# Side-chain swaps in a minibinder against an archaeal [Fe-S]-binding protein

The starting design was a helical, 93-residue minibinder that rested helices 1, 2 and 4 against an archaeal [Fe-S]-binding protein. Nothing here was measured; all structures and outcomes are predictions.

Target sequence: MAKRLAILDANRCVGCQLCMLACSERLGFAGLNKSAIRVVSTGGVERGFTIIVCRACSDPPCARACPEDALRIREGGGVILIPDRCNGCGHCVEACDLGAIRLDEETQKPIVCVYCGYCADFCPHGVIALQEVGR

Starting binder: QFHFHEKFQELFESINQKIARLILRLIKFVIKNFRKMSEEFREKYVKKMKKIMKNMSPEQAEDFEFVMEHIFYHFFEDRETFEIYFDLFREQQ

Co-folded model of the target and the binder:
């Protein structure tokens, strides 16, 4: 069964950024810049946060927009990047309604969630969790 | 006012992946064990903090202390428990 990140209770997010740190580390990067999950403040210091992460669409618009078939549709939802096919055009970024895909400024390839759930292991308040698609 | 988000980002942009991994291991250790206020937990916490701080400049260590203090405040809803961990951290400087 395919799994993806679910946002269970965004109001409990305290903006600690541990999820972004964990994701960057899992993907092999220092810092926070290349995390596939993002936490963005929505209203002043230490108040209200928006969590932006891939929702593993069953018919992903990012894959449909890719002219090189670099985003293979994952069984059960979402996409898997095939980096060697990517020409760096950025159509996938524009196609995602959630804003969950950004280009890596160094490689010009999309930063794509790998559905591992590692970010959720570091959330102190159960804001996010890895769940089966359709829950 | 302190700018936790800025300090967090500055810290983790300034340290290498090895140090970041050690910090993540410490945070996972705390999340797993914070409800067990054993002497063994305290000793392991102090040891991990010392190991991390040995790899930091004085400025990085200051930012790390601030960042970790803020994180523990949100993990531990009991002020008394938080102050115990914070005092242990300060004693090891």
């Amino acid at each position: 069964m395919a799994k993806r990140l679910a946002i269970l209770d965004a109001n409990r997010c305290v903006g600690c950024q541990l999820c972004m740190l964990a994701c960057s580390e899992r993907l092999g990067f220092a810092g926070l810049n290349k995390s596939a999950i993002r936490v963005v403040s929505t209203g002043g210091v230490e108040r209200g946060f928006t969590i932006i992460v891939c929702r593993a669409c069953s018919d992903p618009p990012c894959a449909r927009a890719c002219p090189e078939d670099a985003l293979r549709i994952r069984e059960g939802g979402g996409v898997i990047l095939i980096p060697d096919r990517c020409n760096g055009c950025g159509h996938c970024v524009e196609a995602c309604d959630l804003g969950a895909i950004r280009l890596d400024e160094e490689t010009q390839k999309p930063i794509v969630c790998v559905y591992c759930g590692y970010c959720a292991d570091f959330c102190p308040h159960g804001v996010i969790a890895l769940q089966e698609v359709g829950r | 006012q302190f700018h936790f988000h800025e300090k967090f980002q500055e810290l983790f942009e300034s340290i290498n992946q090895k140090i970041a991994r050690l910090i993540l291991r410490l945070i996972k250790f705390v999340i797993k064990n914070f409800r067990k206020m054993s002497e063994e937990f305290r000793e392991k916490y102090v040891k991990k903090m010392k190991k991390i701080m040995k790899n930091m400049s004085p400025e990085q260590a200051e930012d790390f202390e601030f960042v970790m203090e803020h994180i523990f405040y949100h993990f531990f809803e009991d002020r008394e428990t938080f102050e115990i961990y914070f005092d242990l951290f300060r004693e090891q400087q």

Helix 1 ran along the target loop containing G15, C16 and Q17 and reached over to target L21 and L32. Helix 2 covered the target's helical residues L18, L21, A22, E25 and F122. Helix 4 met target V14, L18, P124 and H125.

## Round 1: H74Y

Binder H74, on helix 4, lay against target V14 and made a backbone hydrogen bond to target H125. For binding to the target, H74Y was predicted to be harmful. Tyrosine kept both interactions and also reached target C16, so the contacts did not explain the loss.

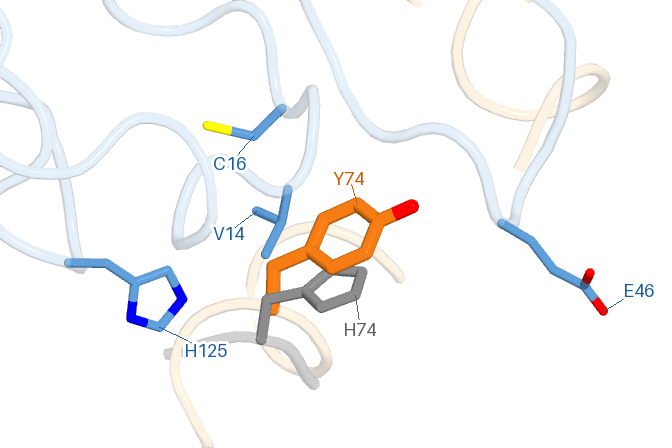
H74Y near target V14, C16, E46 and H125, with the old side chain gray, the new one orange and target residues blue. In every panel, a dashed line is a polar contact in that particular model; the text goes by what most predictions agree on, which may be fewer bonds.

## Round 2: E13R

On helix 1, binder E13 hydrogen-bonded to the backbone of target L32. Basically, E13R pushed predicted binding downward. Arginine found no lasting contact, probably because it cannot accept a backbone hydrogen bond as glutamate can.

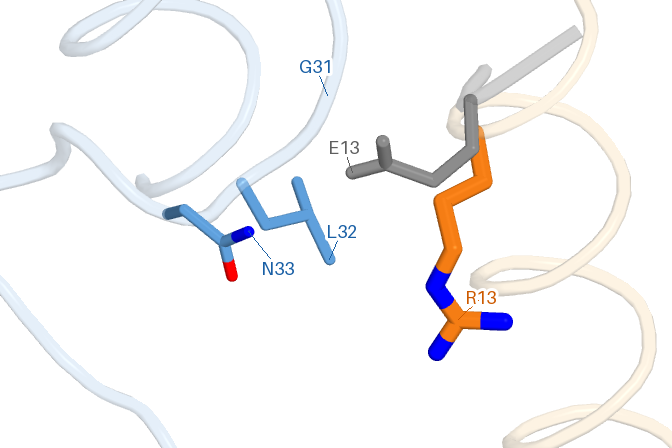
E13R beside target G31, L32 and N33.

## Round 3: L24M

Binder L24, on helix 2, sat among target L21, A22, E25 and F122. The change was L24M, and the predicted effect was a looser hold. Methionine touched the same residues, but the binder shifted and its H5 lost a backbone hydrogen bond to target Q17. A flexible chain may have braced this spot less well.

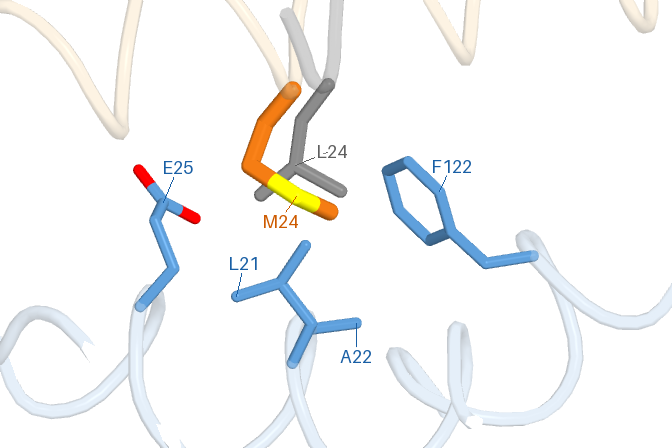
L24M among target L21, A22, E25 and F122.

## Round 4: L24F

The same leucine, facing target L21, A22, E25 and F122, next became phenylalanine. L24F in the binder strengthened predicted binding and was carried forward.

The ring kept those neighbors, and its broad, rigid face plausibly filled the space better than leucine or methionine. Elsewhere, binder H5 reached target V39, binder Q9 settled against target Q17, and binder Q17 gained a hydrogen bond to the backbone of target A30. Binder R21 gave up its salt bridge to target E25.

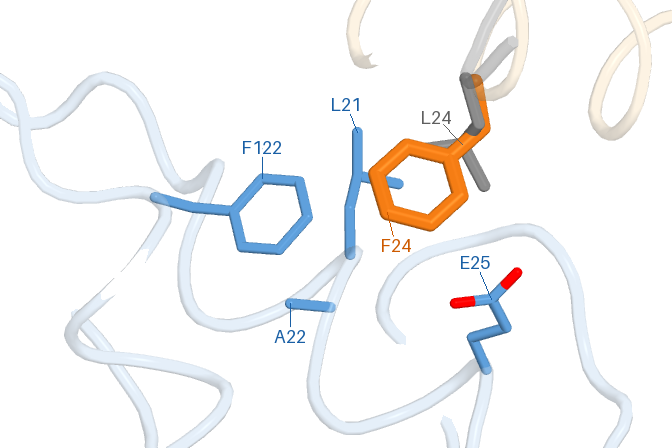
L24F among target L21, A22, E25 and F122, with the old binder laid onto the new pose.

## Round 5: F12Y

Binder F12, on helix 1, leaned on target L21. The prediction flagged F12Y as probably looser than the best design so far. Tyrosine kept that contact and added target G31, while binder K28 lost a salt bridge to target E25. The local contacts offered no clear cause.

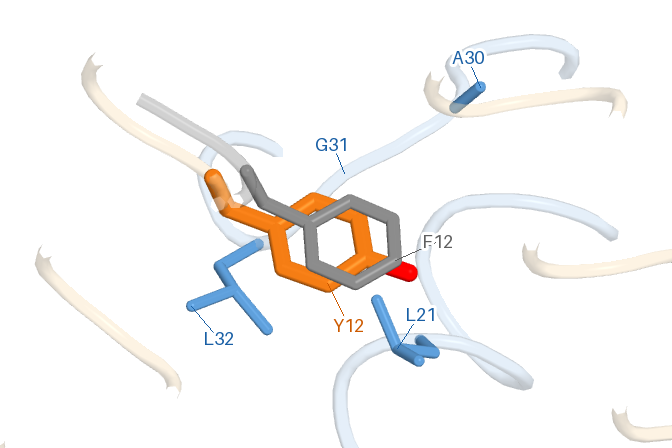
F12Y near target L21, A30, G31 and L32.

## Round 6: I27L

Binder I27, on helix 2, rested against target L18. For binding, I27L was computed to be detrimental. Leucine still touched that residue, so any explanation is tentative, but the position may be sensitive to side-chain shape.

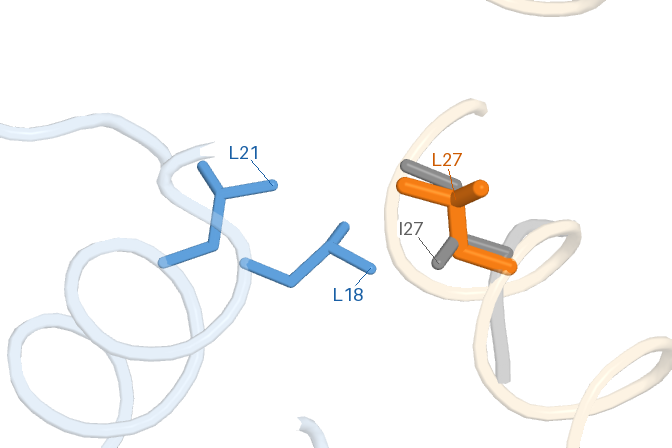
I27L beside target L18 and L21.

## Round 7: Q17R

The binder's own Q17, on helix 2, contacted target F29 and A30 and hydrogen-bonded to the latter's backbone. Put simply, Q17R drove predicted binding far downward.

Arginine touched only target G28. The binder moved, and its H5 lost hydrogen bonds to target G15 and Q17 along with contact to target V39. Glutamine's grip on the loop probably helped keep the wider interface aligned.

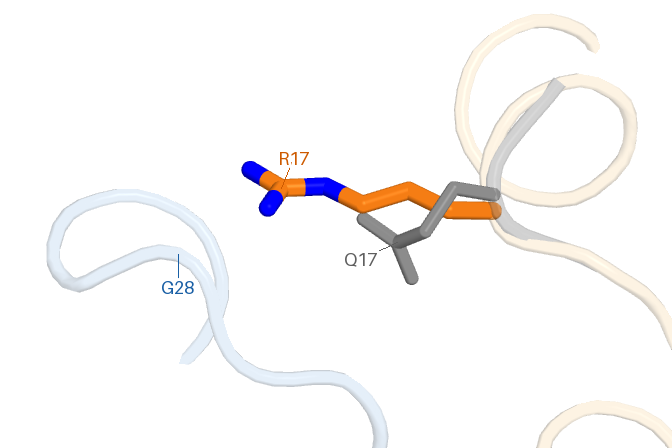
Q17R near target G28, with the old binder laid onto the new pose.

## Round 8: F2D

Binder F2, in a loop at the start of the chain, lay against target S41 and R47. With the change to F2D, the modelled hold was neither tighter nor looser. Aspartate hydrogen-bonded to target S41 and formed a salt bridge with target R47, perhaps just offsetting the lost aromatic packing. The swap was not kept.

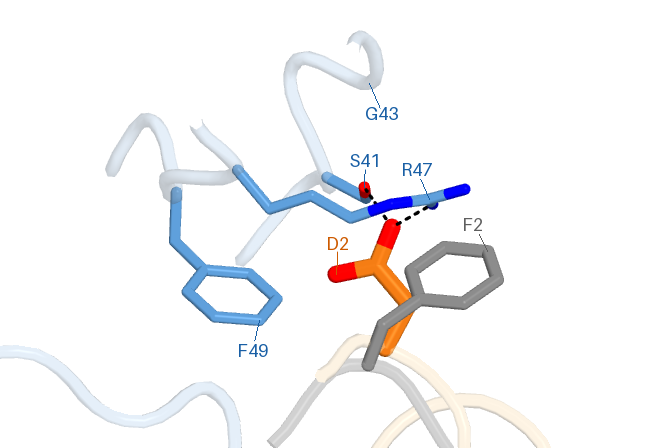
F2D near target S41, G43, R47 and F49.

## Round 9: F75L

On helix 4, binder F75 spanned target L18 and P124. F75L in the binder weakened predicted binding. Leucine only grazed target P124, and binder H74 lost its contact with that proline. Despite small gains elsewhere, the shorter side chain seemed unable to bridge the gap.

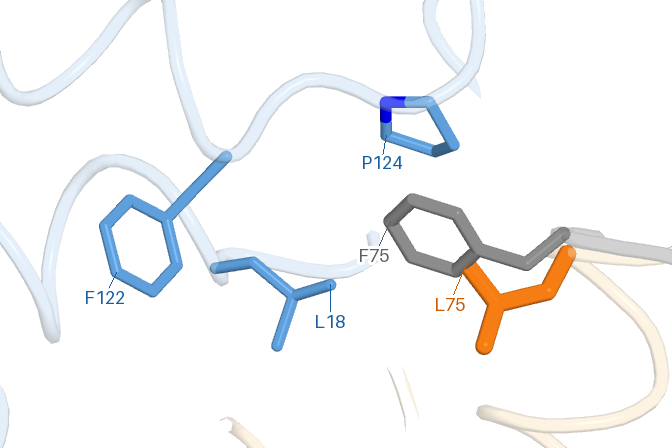
F75L near target L18, F122 and P124.

## Round 10: I27W

Binder I27, the helix 2 partner of target L18, became tryptophan. I27W was flagged as probably far looser in predicted binding than the best design so far.

The ring reached target L18 and L21, but binder F8 came off target L18 and binder H5 lost its hydrogen bond to target G15. The extra bulk likely crowded helix 1. Together with the leucine result, this suggested a space fitted to isoleucine.

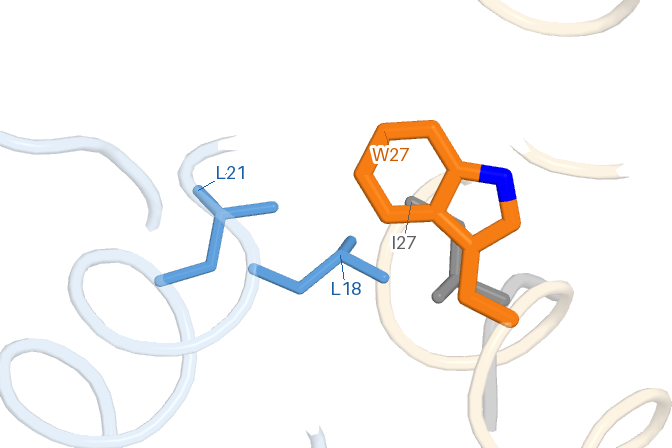
I27W beside target L18 and L21.

## Round 11: R21I

Binder R21, on helix 2, hydrogen-bonded to the backbone of target G28 and touched target A30. For predicted binding, R21I was inconsequential. Isoleucine merely brushed that alanine, suggesting that arginine's contacts contributed little overall. Arginine stayed.

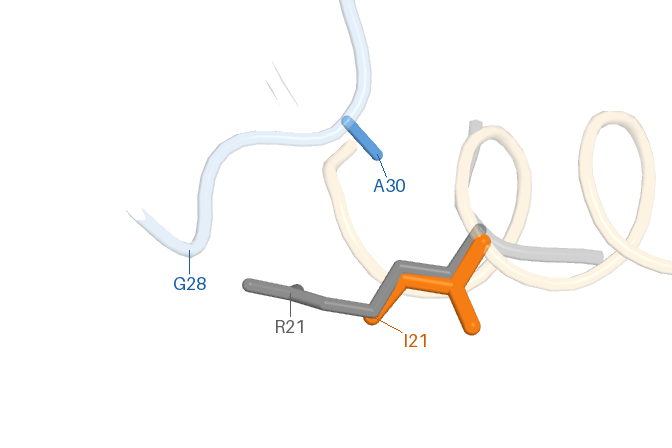
R21I near target G28 and A30.

## Round 12: Y85F

Binder Y85, on helix 5, had no consistent contact with the target. Basically, Y85F moved predicted binding nowhere. Phenylalanine had none either, so the hydroxyl was presumably too remote to matter. The swap was dropped.

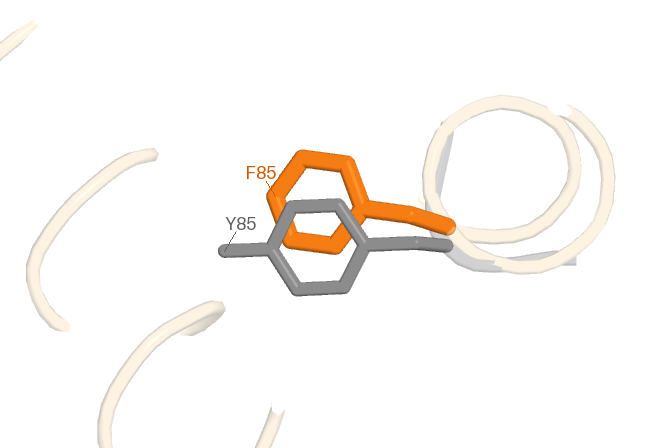
Y85F, with no target residue close enough to be drawn.

## Round 13: F75T

Binder F75, bridging target L18 and P124, was swapped for threonine. The expected effect on the binder's hold was a loosening. Threonine made no stable contact, and binder H74 lost both its packing against target P124 and a hydrogen bond to target H125. A small polar residue probably left this patch uncovered.

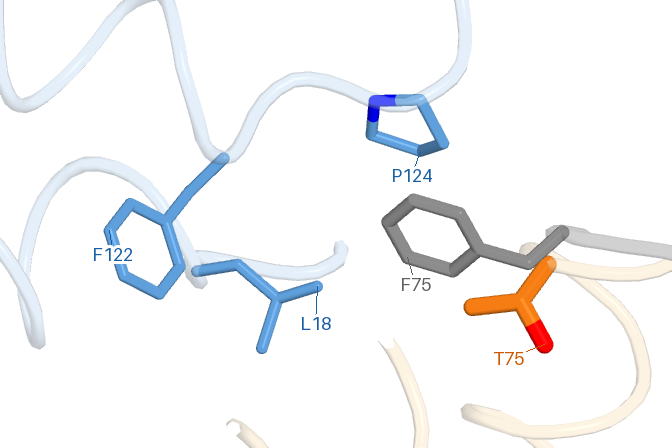
F75T near target L18, F122 and P124.

## Round 14: F75I

Isoleucine then replaced the same ring over target L18 and P124. In the model, F75I weakened binding to the target. It also failed to hold a contact, and binder H74 lost the same interactions as with threonine. Hydrophobicity apparently could not substitute for phenylalanine's reach.

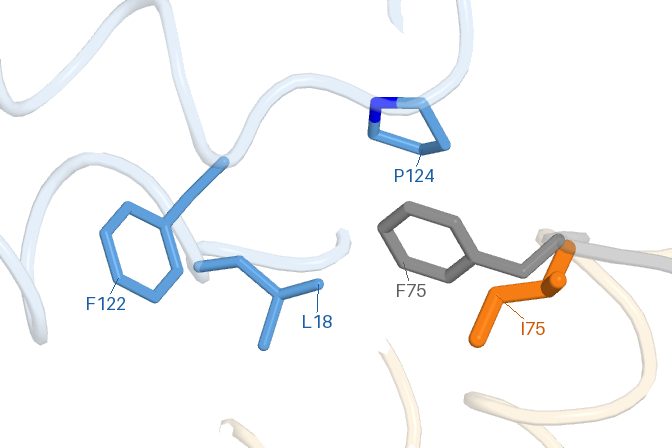
F75I near target L18, F122 and P124.

## Round 15: F8M

Binder F8, on helix 1, was surrounded by target C16, Q17, L18, L21 and L32. The prediction flagged F8M as probably tighter than the best design so far, and it was carried forward alongside L24F.

Methionine touched only target C16, Q17 and L21, while binder F12 picked up target G31. Contacts alone did not explain the gain, though a slimmer, flexible chain may have let helix 1 seat more comfortably.

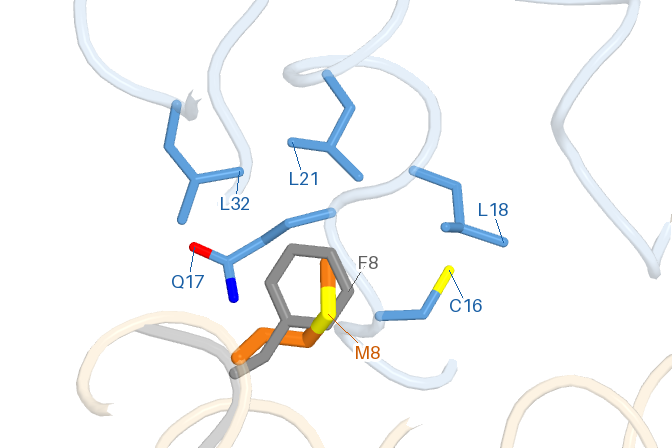
F8M among target C16, Q17, L18, L21 and L32.

## Round 16: H5P

Binder H5, on helix 1, hydrogen-bonded to target Q17 and the G15 backbone, and lay against target V39 and F49. For binding to the target, H5P was predicted to be harmful.

Proline retained only a backbone hydrogen bond to target Q17 and contact with target F49. Binder Q9 also lost its bond to target Q17. Removing histidine's polar ring probably unraveled this network, and proline may have strained the helix.

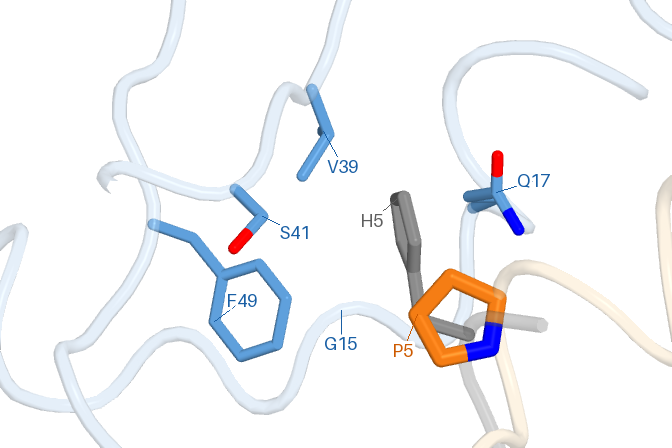
H5P near target G15, Q17, V39, S41 and F49.

## Round 17: F12Y

With F8M in place, binder F12 now touched target L21 and G31. This time, F12Y pushed predicted binding basically nowhere, and it was not kept.

Tyrosine added target L32, while binder H5 traded side-chain hydrogen bonds to target G15 and Q17 for one to the backbone of target V39. Since the swap had fared worse in round 5, its cost seemed to depend on the nearby residue at binder position 8.

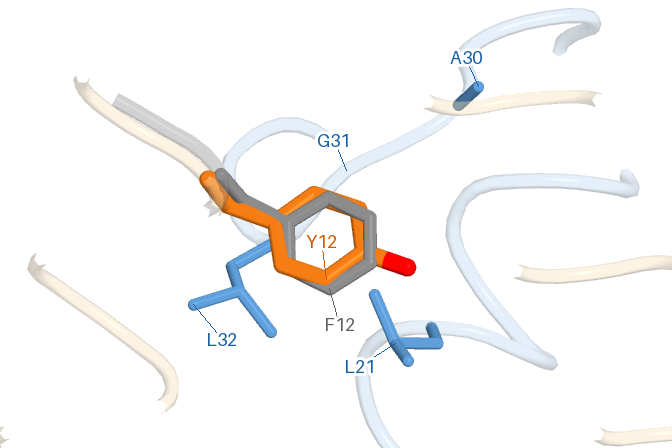
F12Y beside target L21, A30, G31 and L32.

## What this target wants from a binder

The best design overall was L24F+F8M, with far better predicted binding than the start and a confidently modelled interface.

Final binder: QFHFHEKMQELFESINQKIARLIFRLIKFVIKNFRKMSEEFREKYVKKMKKIMKNMSPEQAEDFEFVMEHIFYHFFEDRETFEIYFDLFREQQ

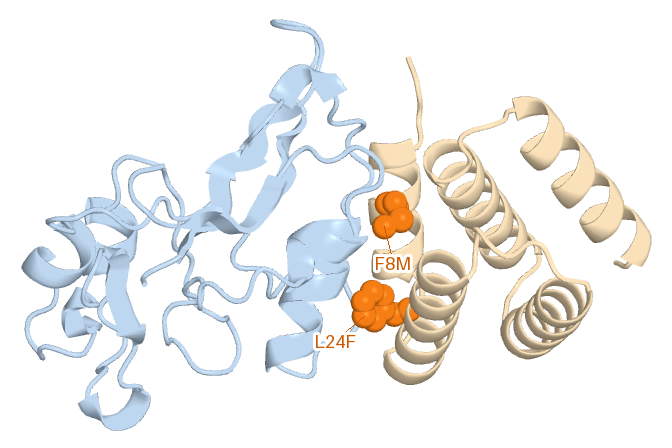
The final complex, with the target pale blue, the binder pale orange and the L24F+F8M side chains as orange spheres.

The predictions favored a closely fitted hydrophobic core over target L18, L21, F122 and P124. On the binder, that meant phenylalanine at 24 and 75, isoleucine at 27 and methionine at 8, with phenylalanine the safer choice at 12. Around that core, they favored binder H5, E13 and Q17, whose polar side chains could hydrogen-bond to the backbone of the target's loops.

Binder positions 2, 21 and 85 tolerated the swaps tried. The predictions argued against smaller side chains at 75, leucine or especially tryptophan at 27, methionine at 24, tyrosine at 74, proline at 5, and arginine at 13 or especially 17.